Q: A phenylalanine on a strand of this target lies where binder helices converge. The target is an N-acetyltransferase from the Terrabacteria group, possibly a single domain of it.

Target sequence: MGGSKGAGAISGGRRARKFLSRLKSRVSFTQIMNDPSWIQYIGDRGLRTLDDTRKQILEGPIAMYDRLGYGFYIMELKDGGIPIGICGLVKRDFLEDPDVGYALLPAFWGKGYAYEAASAVMDYAKSVLGLNRIAAITSEDNHASAKLLEKLGLHYERMIRYANTDEEVRLYTNYL

Starting minibinder, 63 residues: MITEEEYRRLVDNGEVVIDGERVRIRRGRPSELLEIASRLVEEGELEPSDFFLEALLESLFSR

Predicted structure:
């Protein structure tokens, strides 16, 4: 079962939702490419055509993979190839180590998929990427996340500021 | 480090396959990542990954 946000806690996901809501459309490749609000927003960032916008979107995650050797992955069921979420590794400027993350569609919560996926990513980080240490961050009130991170072998270190904001998040780490 | 074979998969097909028991973890095309991100925003959030979803969206919409 996924956790819930406590009253008064600040989550980074609200920024993502606020950003997407300004586009006045659901996030999808087709809708974004044809949404006038999105085209105007991208125009303010120097993009002039739908082809330029398409290239920018297509190049962001690819550039991360090319630069770091890791990034955002699709999590899918092997039976049927059904996409159920995302997982992977992110390198953040305010963290010393890459951090592991994941997100599952609600229909797939409570079945151990997040644990299975995150475990596999951490094994890949050690055996293939040669990383020595992995981090994770979570909001202060996300007790389900804290339990999962501990089950994965990460240990609570301290509260840290999220980027340059006033938000504080829990930092977990594990030597691989 | 990644193997030459794994690097080739990453480059040639845009895919790195990491198998668990029941789930597969693969490199997603940006359009696939955008689509799943849209569903995650609409259908709810998965703690602890609010920050992970935000990072994905920033990667998709930033240089």
């Amino acid at each position: 079962m996924g956790g819930s946000k406590g009253a008064g806690a600040i989550s980074g996901g609200r920024r993502a939702r606020k950003f997407l809501s300004r586009l006045k459309s659901r996030v999808s490749f087709t809708q974004i490419m044809n949404d006038p609000s999105w085209i105007q927003y991208i125009g303010d960032r120097g993009l002039r055509t739908l082809d330029d916008t398409r290239k920018q979107i297509l190049e962001g995650p690819i550039a991360m993979y090319d630069r770091l050797g890791y990034g955002f992955y699709i999590m899918e069921l092997k039976d049927g190839g059904i996409p159920i979420g995302i997982c992977g590794l992110v390198k953040r400027d305010f963290l010393e180590d890459p951090d592991v993350g994941y997100a599952l569609l609600p229909a797939f919560w409570g079945k151990g998929y997040a644990y299975e996926a995150a475990s596999a990513v951490m094994d890949y980080a050690k055996s293939v990427l040669g990383l020595n240490r992995i981090a994770a961050i979570t909001s202060e009130d996300n007790h389900a996340s804290a339990k999962l991170l501990e089950k994965l072998g990460l240990h609570y270190e301290r509260m840290i500021r999220y980027a340059n904001t006033d938000e504080e998040v829990r930092l977990y780490t594990n030597y691989l | 480090m990644i193997t030459e074979e794994e690097y080739r998969r990453l480059v040639d097909n845009g895919e790195v396959v990491i198998d668990g028991e029941r789930v597969r973890i693969r490199r997603g095309r940006p359009s696939e990542l955008l689509e799943i991100a849209s569903r995650l925003v609409e259908e709810g959030e998965l703690e602890p990954s609010d920050f992970f979803l935000e990072a994905l969206l920033e990667s998709l919409f930033s240089r």

What kind of evidence describes this pair?

A: All structures and binding effects here are computed predictions, not experimental measurements.

Q: Round 1 is G20K, at a binder loop residue whose backbone hydrogen-bonds to target K78. What happens?

A: It ranks about the same, so the starting design stays. Lysine keeps that bond, touches target E116 and A120, and forms a salt bridge with D123. Such a charge pair may be worth little if water competes for it.

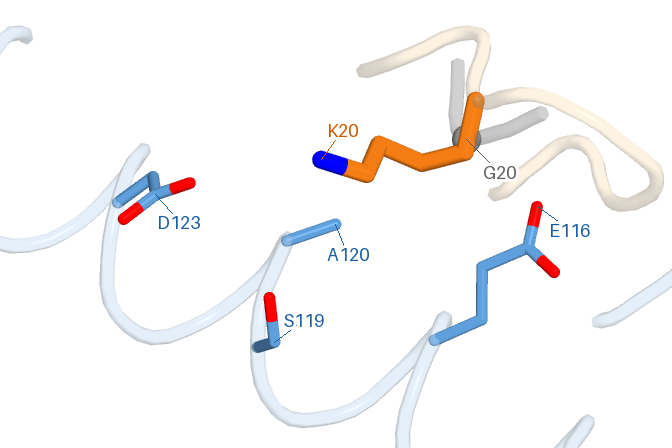
G20K near target E116, A120 and D123, with the old residue gray, the new one orange and target residues blue. Throughout, dashed lines are the polar contacts of just the one model drawn; some don't hold up in repeat predictions, and the text doesn't count them.

Q: Round 2 is S31E, in the binder's second helix, where serine rests against target F29.

A: The modelled interface improves, making this the best design so far. Glutamate still touches F29, but the binder shifts, bringing its Y7 against target R54, I57 and L58 while some other contacts lapse. The gain may come from that repositioning.

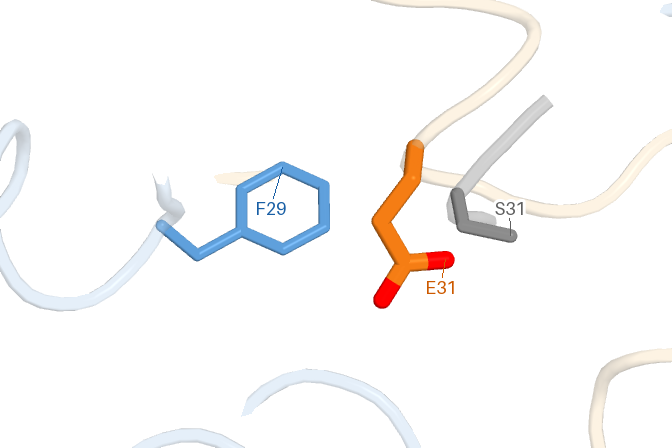
S31E beside target F29.

Q: Round 3 is F51Y. This ring, in the binder's third helix, sits among target I137, T138, S139, Y162, E167 and V169.

A: It is predicted to be harmless, without benefit, and is not kept. Tyrosine occupies the same pocket and hydrogen-bonds to target E167, perhaps just repaying the cost of taking its hydroxyl out of water.

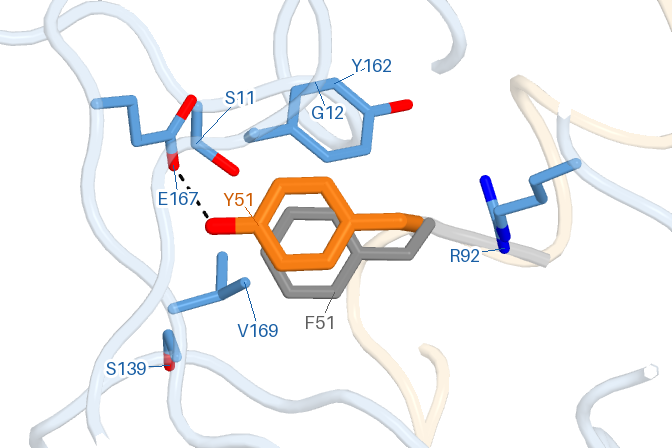
F51Y among target R92, S139, Y162, E167 and V169.

Q: What about round 4, S38R, where the second-helix serine only grazes target L20?

A: Predicted affinity holds level, so serine stays. Arginine reaches target L23, K24 and S25, but restraining a long, flexible side chain may offset the added contact.

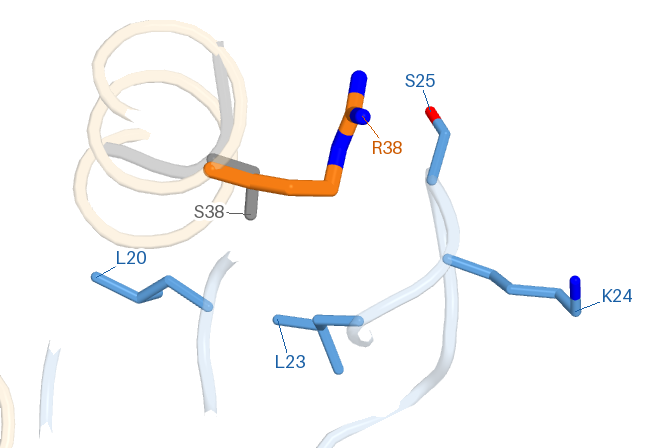
S38R with target L20, L23, K24 and S25.

Q: Round 5 is D19T+G20P+E43R+L46I. Binder D19 pairs with the charge of target K78, which also bonds to the backbone of binder G20. Binder E43 touches target P106, and binder L46 skims target R17.

A: The set ranks worse and is dropped. T19 touches K78 without the salt bridge, P20 adds contact with target E116 and A120, and the other two keep their neighbours. The lost charge pair or a stiffened loop could be responsible.

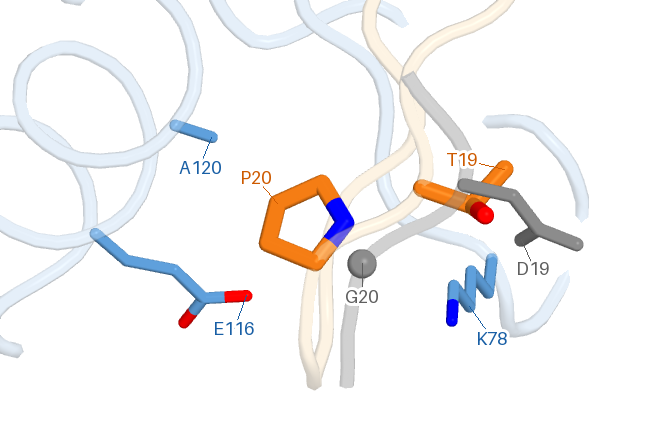
G20P and D19T near target K78, E116 and A120.

Q: Round 6 is E35V+L53E+E54Q+F61W. Binder E35 and L53 make only glancing contacts. Binder E54 hydrogen-bonds to target G13 and Y162, while binder F61 nestles among target F29, I32, M33 and W38.

A: The combination is predicted to be harmful and is discarded. V35 meets target V27 and E53 remains marginal, but Q54 loses the hydrogen bonds, and W61 retains only W38 from that hydrophobic cluster. Tryptophan may be too bulky there, though its effect is not isolated.

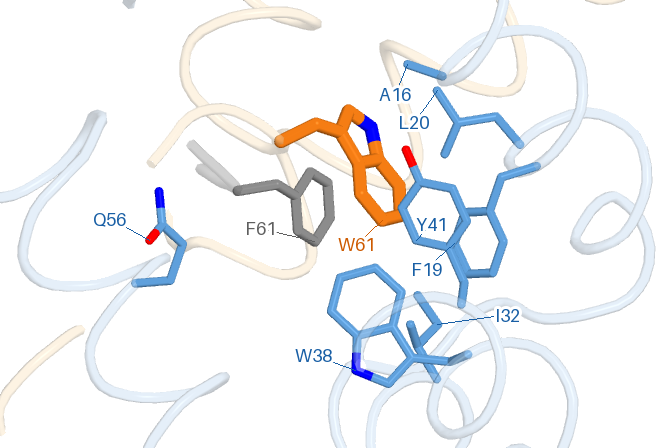
F61W with target F19, I32, W38 and Y41.

Q: Round 7 is V23I+S38R+S49N+S62A. V23, on the binder's second strand, touches target M75, Y113 and E116. The three serines respectively graze target L20, touch A103 and make a backbone hydrogen bond to R45.

A: Predicted affinity rises, and all four substitutions enter the best design so far. I23 keeps target Y113 and E116 and trades M75 for E76 and A117, while R38, N49 and A62 hardly engage. Fuller packing by isoleucine is plausible, but the credit belongs to the set.

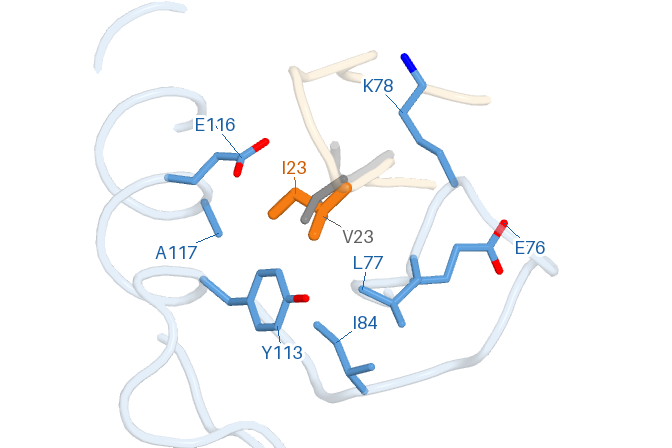
V23I among target E76, Y113, E116 and A117.

Q: Round 8 is E4Q+Y7Q+I23H+E58T. In the binder's first helix, E4 touches target R54, and Y7 touches target R54, I57 and L58. I23 sits as just described, and binder E58 bonds to the backbone of target G12 and G13.

A: This ranks far worse and is rejected. The binder shifts: Q4 has no lasting partner, Q7 moves to target V128, H23 loses target E76 and A117, and T58 gives up the hydrogen bonds. Disturbing several anchors at once probably explains the size of the drop.

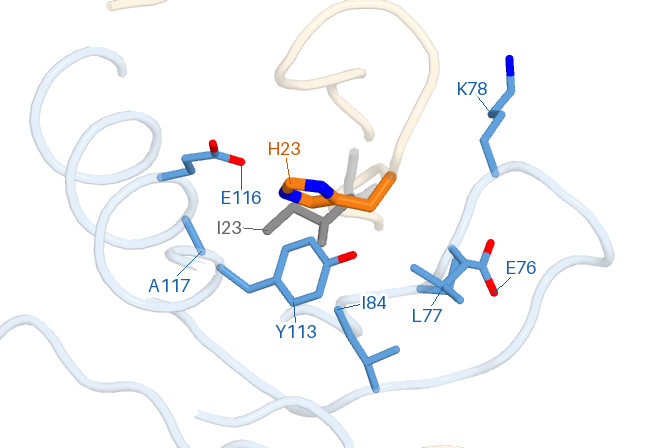
I23H among target E76, Y113, E116 and A117.

Q: Round 9 is R26I+L34N+L46Y+D50N. Binder R26 and D50 form salt bridges with target E76 and R17 respectively. Binder L34 lies against target F29 and I32, and binder L46 against R17.

A: The modelled interface deteriorates, so none is kept. I26 preserves the backbone pairing with target I74, but both salt bridges vanish, N34 scarcely reaches F29, and Y46 leaves R17. Lost charge pairing and lost hydrophobic packing could both contribute.

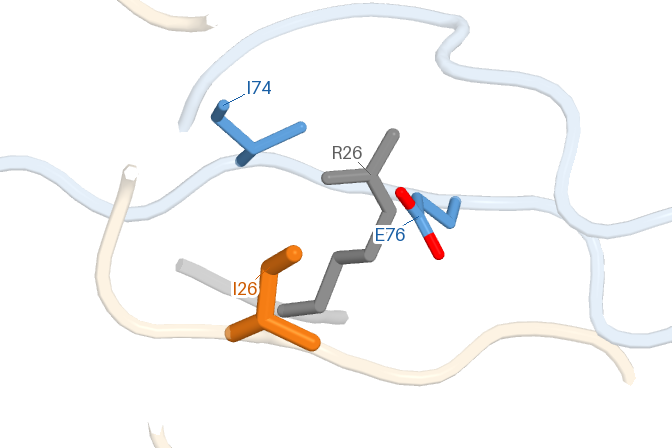
R26I beside target I74 and E76.

Q: Round 10 is R26K+R27D+E31D+F51I. In order, the old residues contact target I74 and E76, Y65 and Y73, F29, and the pocket around I137.

A: Together they are predicted to be damaging and are set aside. K26 keeps its salt bridge, D27 hydrogen-bonds to Y65, D31 still meets F29, and I51 reaches less of the original pocket. Binder E4 and Y7 also lose target R54, so the cost may lie partly away from the substitutions.

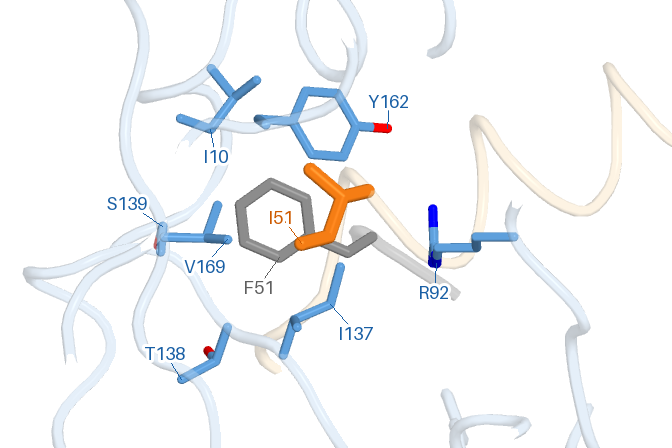
F51I with target I10, I137, T138 and Y162.

Q: Round 11 is G20K+R27P+F61L+A62S. The old residues respectively bond to target K78, touch Y65 and Y73, fill the cluster around W38, and brush R45 and Q56.

A: Predicted affinity falls, and the best design so far stands. K20 adds contact with target E116 and A120, P27 keeps both tyrosines, and S62 stays peripheral. L61 holds W38 and gains target L47 but loses F29, I32 and M33. Leucine may fill that cluster poorly, although the binder's first helix sheds contacts too.

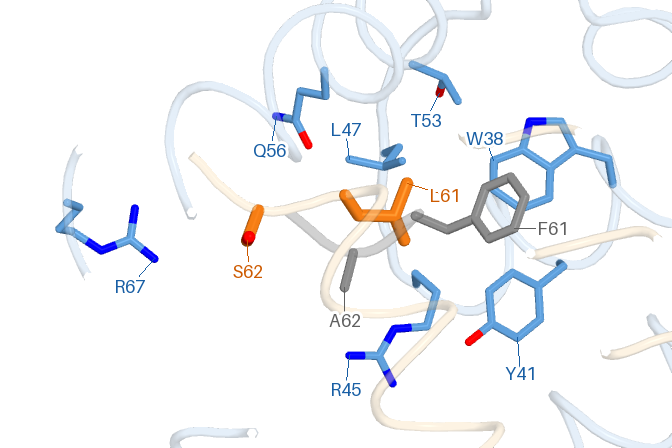
F61L and A62S near target W38, L47 and Q56, with the old binder laid onto the new pose.

Q: Round 12 is F51I alone, replacing the ring in the pocket lined by target I137, Y162 and V169.

A: It is predicted to be tolerated, with no gain, and phenylalanine stays. Isoleucine loses target R92, E167 and V169 but picks up I10. The pocket apparently accepts a branched hydrophobe, suggesting that F51I alone does not explain round 10.

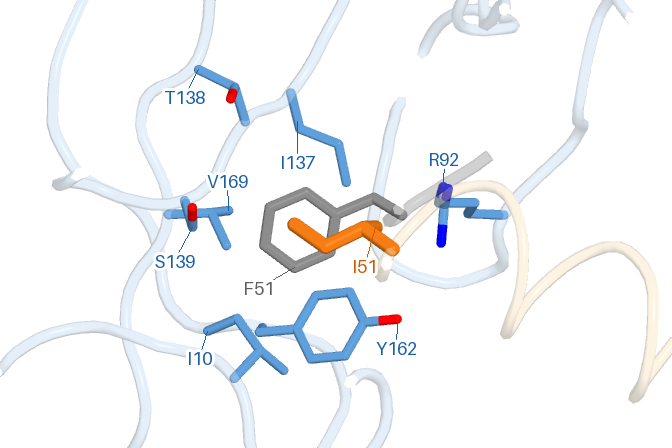
F51I among target I10, I137, S139 and Y162.

Q: Round 13 is E4Q alone, at the binder glutamate lying against target R54.

A: It ranks worse and is dropped. Glutamine finds no stable partner, and the binder shifts, its Y7, L10 and V11 losing target I57, L58 and I62 respectively. The negative charge probably helps hold the first helix near R54.

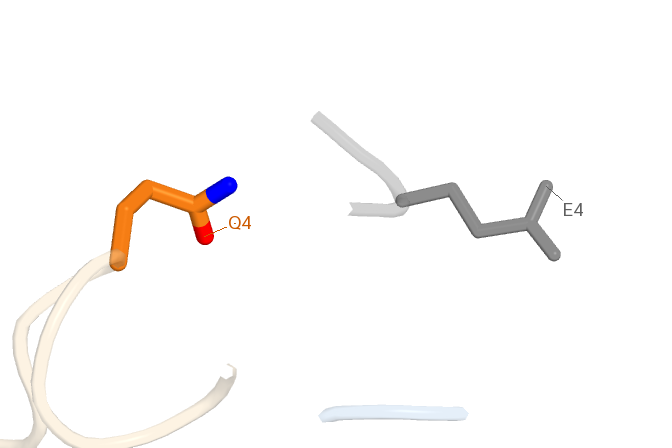
E4Q, with the old binder laid onto the new pose and no target residue close enough to draw.

Q: Round 14 is I23T+I25V+P30R+E31S. Both isoleucines touch target A117, with the second also against Y73 and C87. Binder P30 and E31 both meet target F29.

A: The ranking is essentially unchanged, and nothing carries forward. T23 adds a hydrogen bond to target E116, V25 loses C87, R30 bonds to target Q56, and S31 disengages. The pose shifts, and the binder's first helix exchanges its hold on target R54 for contacts at T53 and Q56. These new interactions may balance the losses.

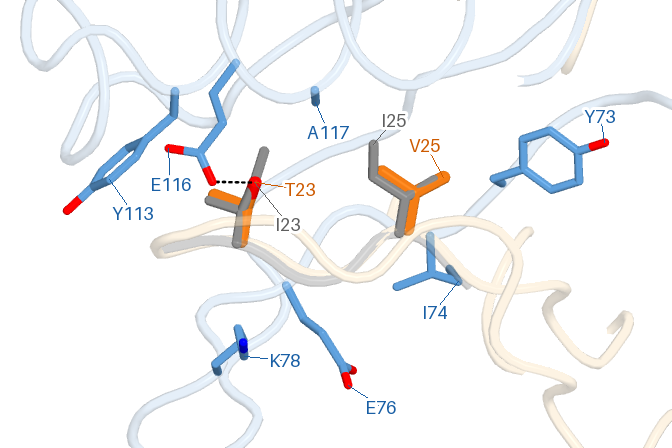
I23T and I25V near target Y73, Y113, E116 and A117.

Q: Round 15 is G20K on the best design so far, where glycine still bonds to target K78.

A: Predicted affinity hardly moves, so glycine remains. Lysine keeps the backbone bond and touches target A120, this time without a salt bridge. Its side chain seems to add little here.

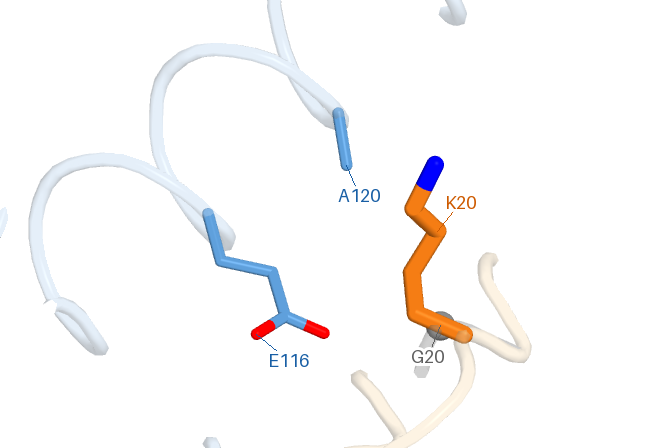
G20K beside target E116 and A120.

Q: Round 16 revisits F51Y, with the ring still against target Y162, E167 and V169.

A: It ranks about level and is not adopted. The hydrogen bond to E167 reappears, suggesting again that the pocket accommodates a hydroxyl without rewarding it.

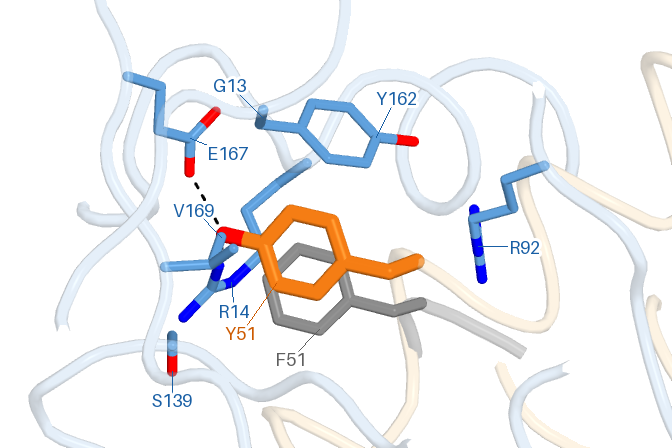
F51Y among target G13, Y162, E167 and V169.

Q: Round 17 is E42R, at a second-helix position with no persistent target contact.

A: The charge reversal is predicted to be harmless but no help, and is left out. Arginine hydrogen-bonds to the backbone of target L23, perhaps too near the rim to matter.

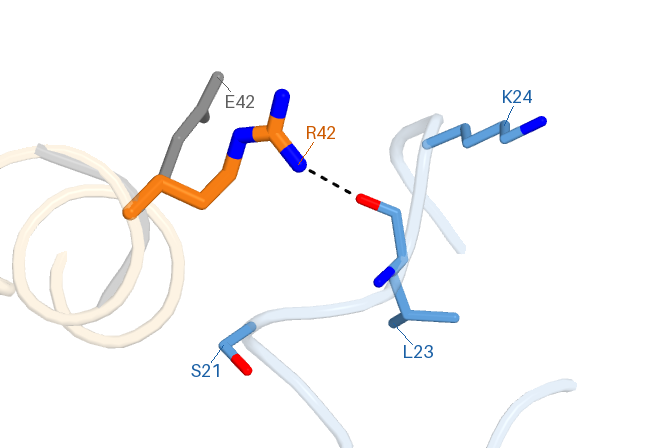
E42R near target S21, L23 and K24.

Q: Round 18 is P48S, where the binder's loop proline leans on target N142.

A: The modelled interface neither improves nor deteriorates, so proline stays. Serine hydrogen-bonds with target Y102 and N142 and touches A103. Meanwhile binder D50 loses its salt bridge to target R17, and binder E54 its bond to target Y162, possibly cancelling the gain.

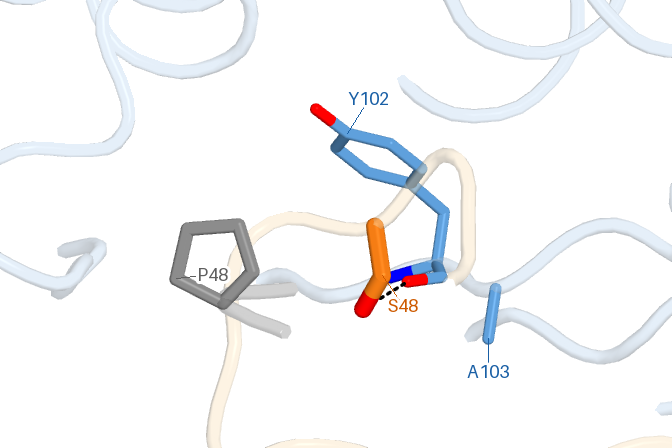
P48S beside target Y102 and A103, with the old binder laid onto the new pose.

Q: Round 19 is R24V+R39H+D50V+F61Y. Binder R24 and D50 pair with the charges of target E76 and R17 respectively. Binder R39 touches target L105, and binder F61 fills the cluster around target W38.

A: The set is predicted to be severely damaging and is rejected. V24 keeps its backbone pairing, but both salt bridges disappear and H39 only brushes L105. Y61 trades target F29 and I32 for I42 and L47. The missing charge pairs are likely contributors, though no substitution is tested separately.

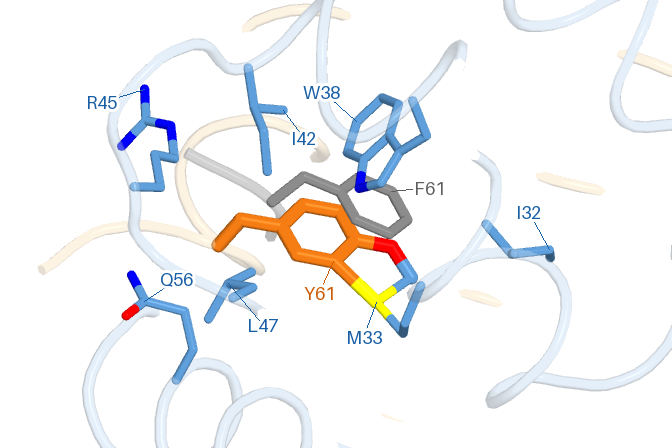
F61Y among target I32, M33, W38, I42 and L47.

Q: Which design comes out best overall?

A: The one from round 7, carrying V23I+S31E+S38R+S49N+S62A. It ranks far better than the start, and its interface is predicted with confidence.

Final sequence: MITEEEYRRLVDNGEVVIDGERIRIRRGRPEELLEIARRLVEEGELEPNDFFLEALLESLFAR

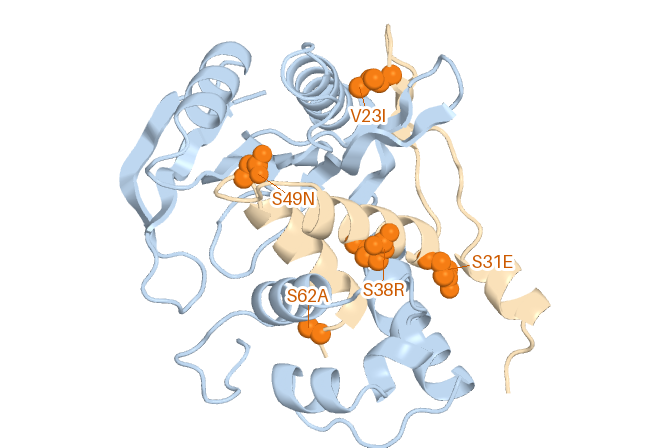
The whole final complex, with the target pale blue, the binder pale orange and side chains that differ from the start as orange spheres.

Q: What does this target want from a binder?

A: The predictions favor a binder strand whose backbone pairs with target I74 and E76, with I23 and I25 packed around target A117. Binder F52, A55 and L56 cover target F72, the phenylalanine where the helices converge, although none of them is varied. Binder L34 and F61 supply hydrophobic bulk against target F29 and I32, and binder Y7 does so against target I57 and L58. Binder position 51 accepts phenylalanine, tyrosine or isoleucine.

Around that packing, the predictions favor complementary charges: binder R24 and R26 at target E76, and binder E4, D19 and D50 at target R54, K78 and R17 respectively. Of these, only E4 is tested alone. Glutamate at binder position 31 also ranks better than serine as a single substitution, possibly through the pose.

The predictions argue against neutralizing E4 and, less directly, against breaking those salt bridges or replacing F61, since every set that does so ranks worse. Extra polar contacts at binder positions 20, 42, 48 and 51 bring no predicted advantage.